# Fitting a nanobody to a bacterial ubiquitin Mut7-C domain-containing protein

The target, possibly a single domain of the full protein: MVKVKLHLHLARFGEMGNKEFTINYEENMTLESLLKKLRIPKEEVGMFVVNGRWQDKNYIILDKDSIEIFPVYLGG

The starting binder, a 123-residue nanobody: QVQLVETGGGLVQAGGSLRLSCAASGSVSSIEMIGWFRQAPGKEREFVATINSDTGRLYYADSVKGRFTISRDNGKNMVYLQMHSLKPEDTAIYYCAALLKPLSETSERTQYWGQGTQVTVSS

Folding the sequences together gives this model.
């Protein structure tokens, strides 16, 4: 299982509308492919944090990873 | 090479304020993101706040938004975390961290970490 947390307005793309959820581990799934699976437009994503460190879109997700996805900052 | 040194940690009562500083040196023009992570005893390290060095864009964890403010000086060599309305849950080691610009489109970006500064919030 892989934990996912979508920050701020990205929460609208969560499973069942939840900002925190889990997904099944899949071999060779990247952060970019996760965005496609969740139907999150890549231009809305500002950064990824995995297990307490920055990661880029090409990072290959491991089982039991904890993933946080942050939007591009939108002024207010 | 980038070196990061944190200062400003300490003991503070709940509801109080504290300002953390991070001095960056070395190849500082290579930094894309600089900011703060924290790790409480028995918990995973978590993101706190960061500044994109090129755009100035700010990012905050939900748990600190509205209470913490990240900023930097004009030279981009000092980064600050101003903490207000501190709670016992904010007790952690706070790390300054820097993410470098990629060397190529496919290379993993290098990250540097400070040694950490302890923040303890008493009730």
């Amino acid at each position: 299982m892989v934990k996912v947390k979508l920050h701020l307005h990205l929460a609208r793309f969560g499973e069942m509308g939840n900002k925190e959820f889990t997904i099944n581990y899949e071999e060779n799934m990247t952060l970019e492919s996760l965005l496609k699976k969740l139907r999150i437009p890549k231009e809305e994503v500002g950064m990824f944090v995995v297990n307490g460190r920055w990661q880029d879109k090409n990072y290959i997700i491991l089982d039991k990873d904890s993933i946080e996805i942050f939007p591009v900052y939108l002024g207010g | 090479q980038v070196q990061l040194v944190e200062t400003g940690g300490g003991l503070v009562q709940a509801g109080g304020s504290l300002r953390l500083s991070c001095a960056a040196s070395g190849s500082v023009s290579s930094i894309e993101m600089i900011g703060w992570f924290r790790q409480a005893p028995g918990k995973e390290r978590e993101f706190v706040a960061t500044i994109n060095s090129d755009t100035g864009r700010l990012y905050y964890a939900d748990s600190v938004k509205g209470r913490f403010t990240i900023s930097r000086d004009n030279g981009k060599n000092m980064v600050y975390l101003q903490m207000h309305s501190l709670k016992p849950e904010d007790t952690a080691i706070y790390y300054c961290a820097a993410l470098l610009k990629p060397l190529s489109e496919t290379s993993e970006r290098t990250q540097y970490w400070g040694q950490g500064t302890q923040v303890t919030v008493s009730s």

The site lay across the target's strands and adjoining loops. Target M47, V49 and F70 formed a hydrophobic patch beside a loop carrying G52, R53, W54 and D56, and the nanobody met this surface with its framework as well as its three CDR loops. Residues are numbered sequentially along each chain, without an antibody numbering scheme.

All structures and binding effects here were computed, and none was measured. In each round, a script made one or two substitutions in the best design so far, called the incumbent.

## Around target M47 and W54

Round 1 combined T50F in CDR2 with S107T in CDR3. Binder T50 rested against target M47 and W54, while S107 only grazed target D56. What the pair produced was weaker predicted binding, and the starting design stayed. Both new residues kept the old contacts, but binder F47 lost its packing against target M47 and V49. The bulky new ring may have displaced it, though neither substitution was tested alone.

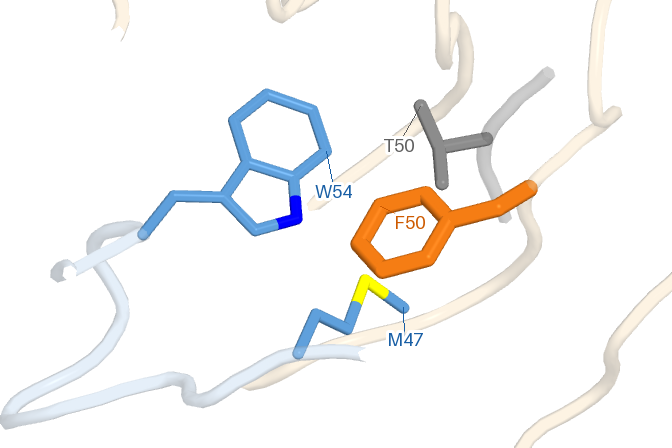
T50F beside target M47 and W54, with the old side chain in gray, the new one in orange and target residues in blue. Each close-up shows one of several predicted models, with close polar atoms joined by dashes; the text goes by what most predictions agree on, which may be fewer bonds.

Round 2 made A98M and Q111D in CDR3. Binder A98 scarcely reached target W54, whereas Q111 lay against it and hydrogen-bonded to its backbone. The variant was predicted to bind about as well as the incumbent and was not kept. M98 remained marginal, and D111 traded the W54 contacts for a salt bridge to target R53. Binder R109 also settled against target D56, so gains may have offset losses.

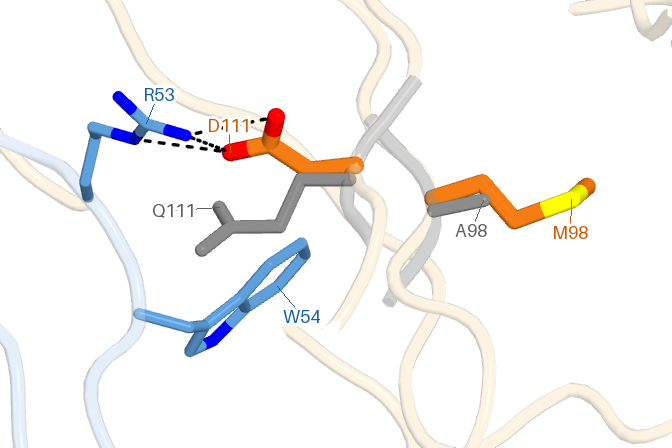
Q111D and A98M with target R53 and W54.

Round 3 tried M33F in CDR1, where the methionine touched target M47 and W54. Given this substitution, the model expected essentially unaltered binding, so M33 stayed. The phenylalanine touched the same residues, suggesting that one large hydrophobic side chain could stand in for another.

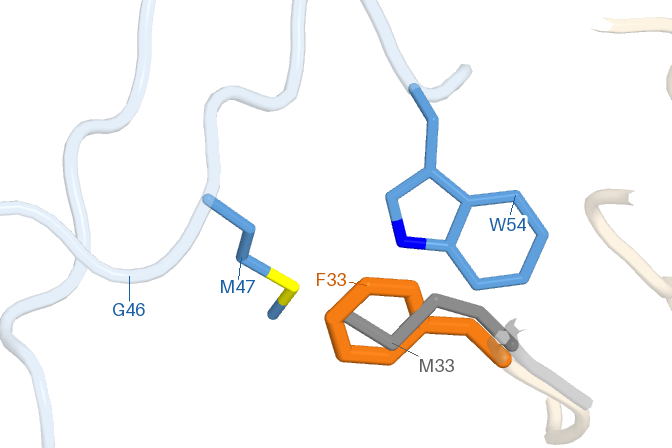
M33F with target G46, M47 and W54.

Round 4 introduced A97I at a CDR3 alanine that sat against target W54. The computed result was a large loss in affinity, and the variant was dropped. Despite its size, I97 hardly touched W54. Binder F37 lost target R53, binder D62 lost its salt bridge to target K19, and binder R57 slid from target Y73 to L74. Such scattered changes suggested that the branched side chain had pushed the partners out of register.

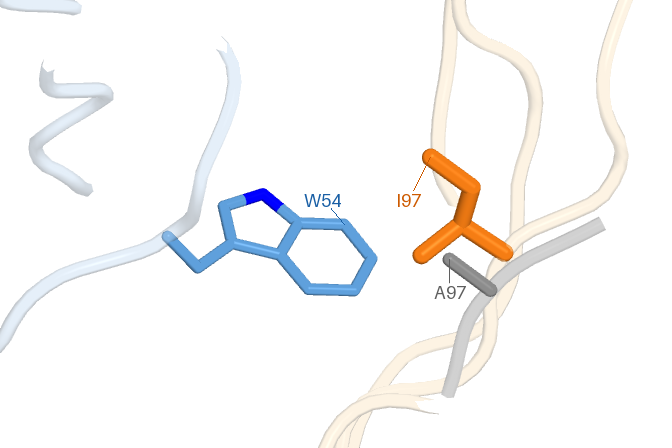
A97I next to target W54.

Round 5 tested Q111L, replacing the glutamine that leaned on target W54 and bonded to its backbone. This form performed far worse than the incumbent in the prediction and was discarded. No reliable bound arrangement emerged, so there were no new contacts to read. A leucine side chain cannot form hydrogen bonds or, as aspartate had, a salt bridge, which probably mattered.

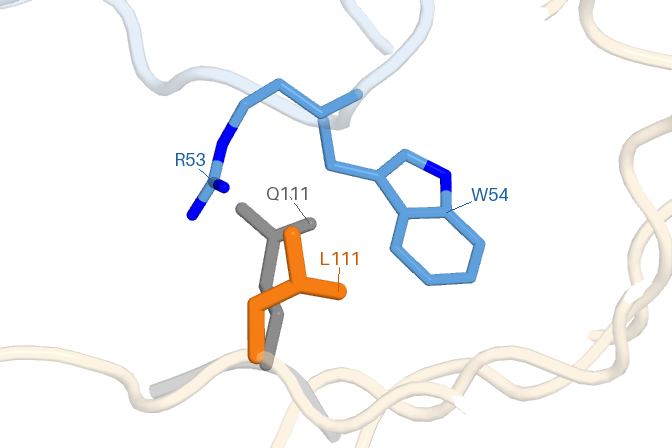
Q111L, laid onto the earlier design's pose, with target R53 and W54.

## CDR2 and the neighboring hydrophobic contacts

Round 6 paired Y59N with S107D. Binder Y59, in CDR2, lay against target M47, and S107 brushed target D56. These substitutions produced weaker predicted binding and were not retained. N59 touched target M47, F70 and Y73 and hydrogen-bonded to Y73, while D107 stayed peripheral and binder F37 lost target R53. Giving up an aromatic ring, or placing a negative charge near D56, might have outweighed the added contacts.

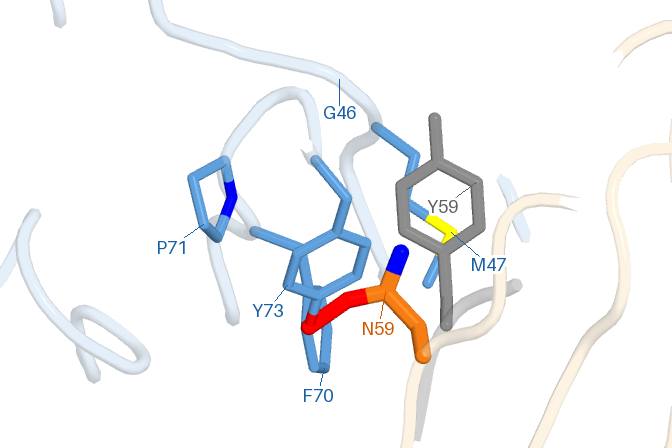
Y59N among target M47, F70, P71 and Y73.

Round 7 brought T50L and R57K, where the threonine contacted target M47 and W54 and the arginine contacted target Y73. The variant was expected to bind far less avidly than the incumbent, which stayed. The model could not place it with confidence. Crowding at binder position 50 would fit round 1 as well, but the lysine's share was unknown.

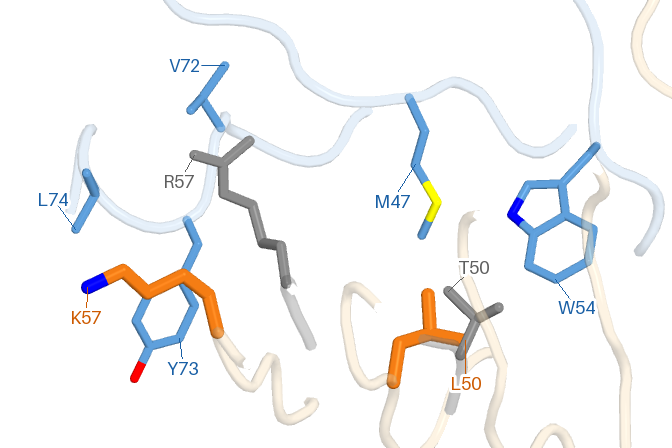
R57K and T50L with target M47, W54 and Y73.

Round 8 made M33V, shortening the binder side chain that spanned target M47 and W54. With valine there, the model expected greatly diminished binding, and methionine was retained. V33 reached only W54. Binder T50 lost target M47, F47 lost target V49, and F37 exchanged target R53 for V49. Valine apparently lacked the reach that let methionine and phenylalanine cover both M47 and W54.

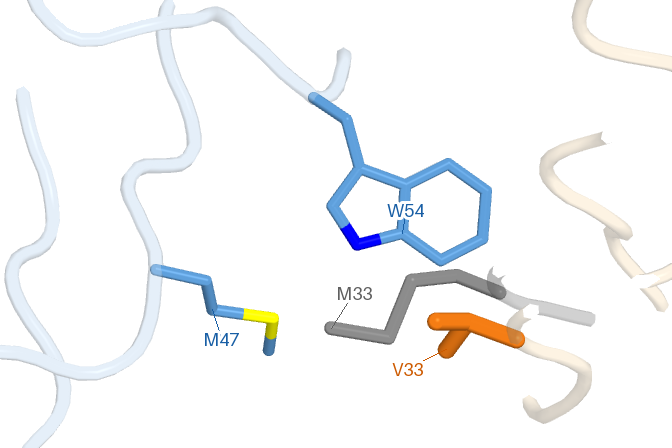
M33V with target M47 and W54.

Round 9 combined L99W and Q111I. Both original CDR3 residues pressed against target W54, with Q111 adding its hydrogen bond to the backbone. The prediction was a steep loss in affinity, leaving the incumbent in place. No trustworthy complex was obtained. Isoleucine removed a polar group, as leucine had at that position, and the large tryptophan may have added crowding.

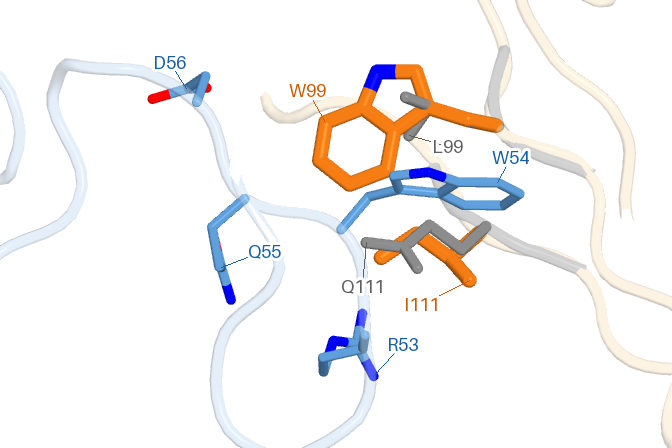
L99W and Q111I, laid onto the earlier design's pose, with target R53, W54, Q55 and D56.

Round 10 tried Y59V and A97L, at binder residues touching target M47 and W54 respectively. In the model, this form bound far worse than the incumbent and was set aside. Its position on the target was uncertain. Excess bulk at binder position 97 would echo A97I, although removing the tyrosine could also have contributed.

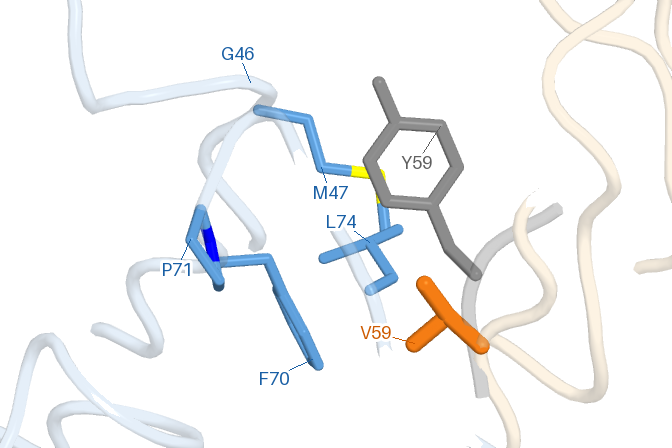
Y59V with target M47, F70, P71 and L74.

## The flanks at target Y73 and D56

Round 11 joined R57V with L100P. Binder R57 rested on target Y73, and L100, in CDR3, had no consistent contact with the target. The pair produced tighter predicted binding, and both substitutions entered the new incumbent. V57 still met Y73, P100 made no lasting contact, and binder W113 lost target R53, so these contacts did not explain the gain. Valine may have offered a compact nonpolar partner for the tyrosine, or proline may have stiffened CDR3 in a useful shape.

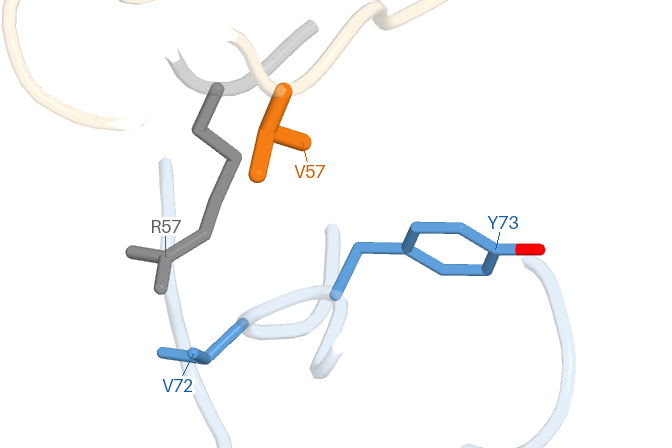
R57V beside target V72 and Y73.

Round 12 made R109Y and Q111L. In the new incumbent, binder R109 formed a salt bridge with target D56, and Q111 still bonded to the backbone of target W54. The variant was predicted to bind much less avidly and was rejected. It had no dependable pose. Q111L alone had done similar damage earlier, so the effect of R109Y could not be separated.

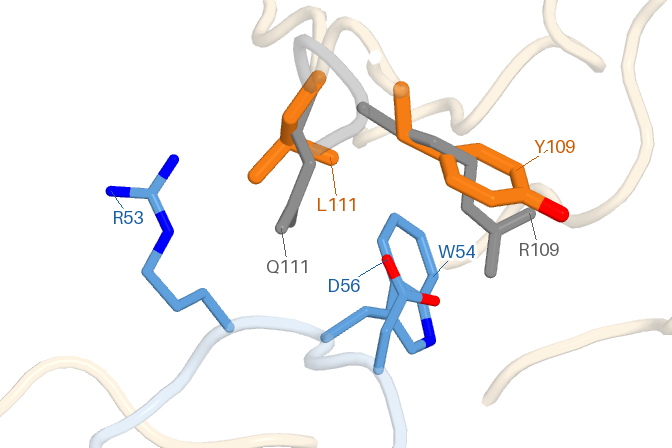
Q111L and R109Y, laid onto the earlier design's pose, with target R53, W54 and D56.

Round 13 paired G35I, at a CDR1 glycine just within reach of target W54, with R109H, at the arginine bridging to target D56. Given both, the model expected sharply diminished binding, and neither was kept. The bound geometry was unresolved. Isoleucine may not have fit where glycine had no side chain, and histidine, shorter and mostly uncharged, would be a poor replacement in a salt bridge.

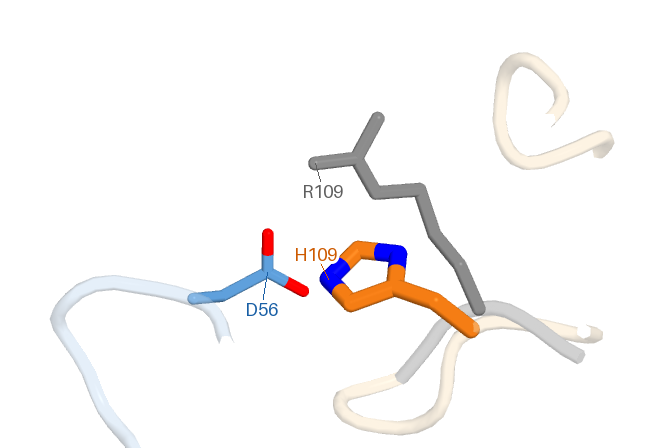
R109H, laid onto the earlier design's pose, with target D56.

Round 14 tested Q111K alone, again replacing the glutamine bonded to target W54. The computed outcome was a large loss in affinity, so Q111 remained. No convincing pose was found. Lysine probably could not reproduce the amide's hydrogen bond, and it would put a positive charge near target R53, where aspartate had found an attraction.

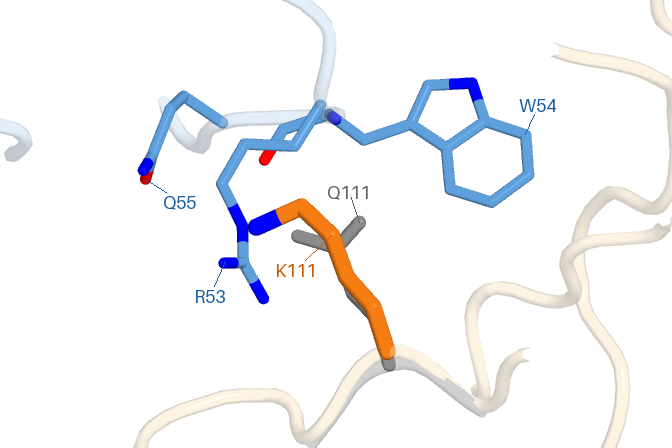
Q111K, laid onto the earlier design's pose, with target R53, W54 and Q55.

Round 15 introduced V57I and E108D. Binder V57 touched target Y73, while E108 had no regular partner on the target. This form performed worse than the incumbent in the prediction and was not carried forward. I57 kept Y73, D108 remained unengaged, and binder T50 picked up contact with target W54. The contacts offered no clear reason for the decline.

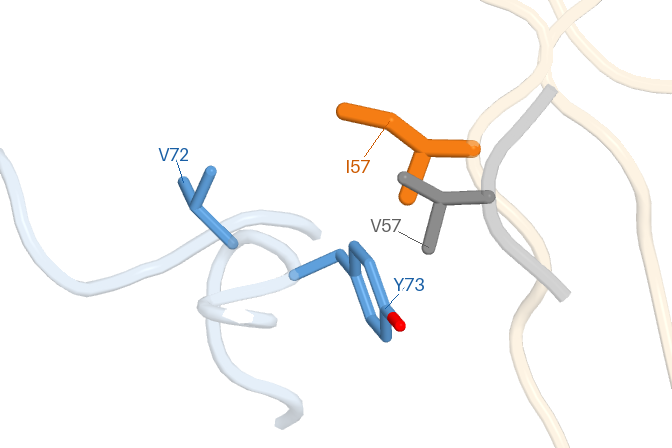
V57I beside target V72 and Y73.

## From the target's M47 strand to its W54 loop

Round 16 combined Y59M and A98V. Binder Y59 now lay across target M47 and F70, and A98 skimmed target W54. What they produced was much weaker predicted binding, and the incumbent stood. M59 touched target G46 and M47 but missed F70, while V98 stayed marginal. Binder W113 regained target R53, but D62 lost a salt bridge to target K5. The flat tyrosine ring may have covered the patch better, or the branched valine may have disturbed CDR3.

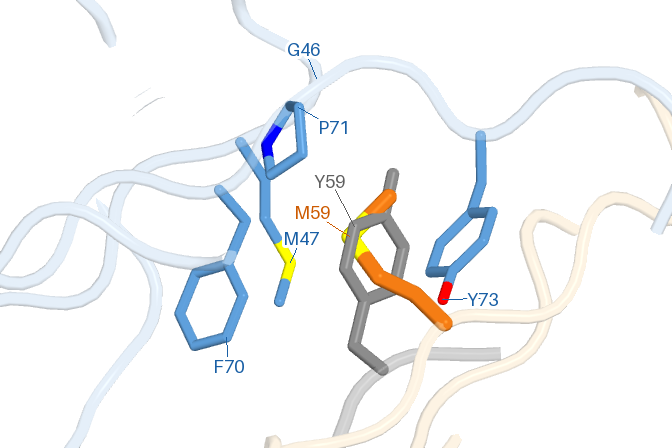
Y59M with target G46, M47 and F70.

Round 17 made L99Y and R109V, replacing the leucine against target W54 and the arginine paired with target D56. The variant was expected to bind far less avidly than the incumbent and was dropped. Y99 touched target W54 and Q55 and hydrogen-bonded to D56, and binder T50 gained contact with W54, but V109 scarcely reached D56. The new hydrogen bond plausibly failed to make up for the lost charge pair.

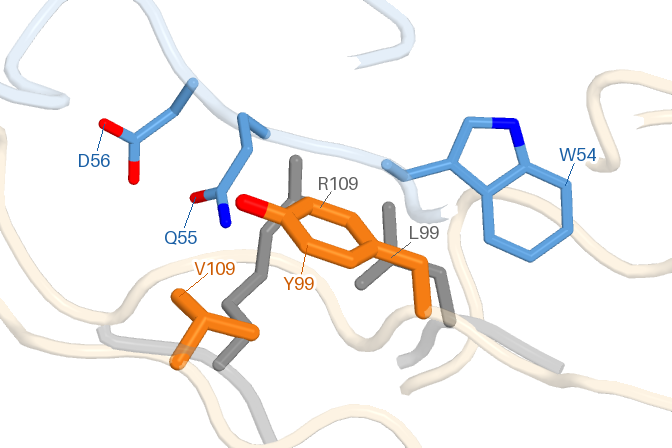
L99Y and R109V with target W54, Q55 and D56.

Round 18 revisited M33F, with the binder's methionine still against target M47 and W54. Given this substitution, the model expected improved binding, and the variant became the incumbent. F33 kept both partners, and binder T50 gained contact with W54. A rigid aromatic ring suits methionine and tryptophan neighbors, but it had made no clear difference in round 3. Its benefit therefore seemed to depend on R57V, L100P or both.

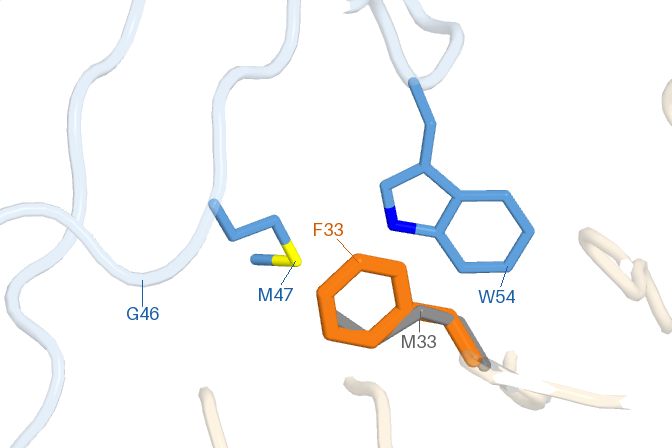
M33F with target G46, M47 and W54.

## The whole interface

The best design overall carried M33F, R57V and L100P. It was predicted to bind far better than the starting nanobody, and its interface was modelled with confidence.

Its sequence: QVQLVETGGGLVQAGGSLRLSCAASGSVSSIEFIGWFRQAPGKEREFVATINSDTGVLYYADSVKGRFTISRDNGKNMVYLQMHSLKPEDTAIYYCAALPKPLSETSERTQYWGQGTQVTVSS

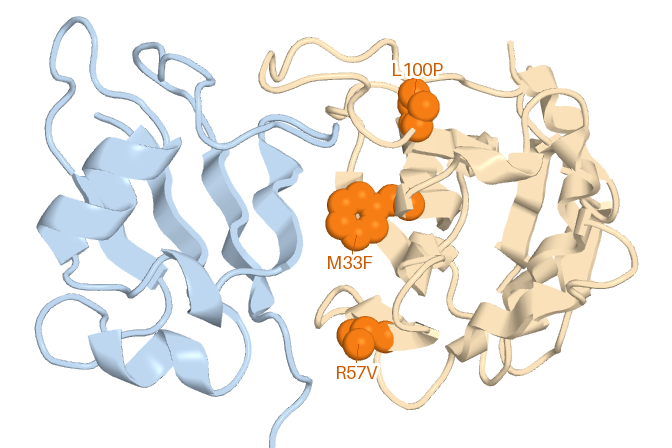
The final complex, with the target in pale blue, the binder in pale orange and side chains that differ from the start as orange spheres.

The predictions favored a close hydrophobic fit around target W54 and M47. Binder F33 and T50 touched both, while F37, A97 and L99 surrounded W54. Binder F47 and Y59 covered target M47 and F70, with Y59 also bonding to the backbone of target P71. Position 33 called for a large hydrophobic side chain and position 97 for a small one. Paired substitutions suggested, less firmly, keeping positions 35 and 50 small, 59 aromatic and 99 a leucine. Binder V57, which ended up against target L74, and P100 were supported only as a pair.

Around that core, the predictions favored matched polar partners: binder Q111 for the backbone of target W54, and probably R109 for target D56. Binder R45 bonded to the backbone of target G52, and binder D62 paired with target K5 and K19, though these framework positions, like F37 and F47, were never varied. The binder changes to avoid, by these predictions, were added bulk at 97, a short branched residue at 33, a hydrophobic or positive residue at 111 and, more tentatively, loss of the positive charge at 109.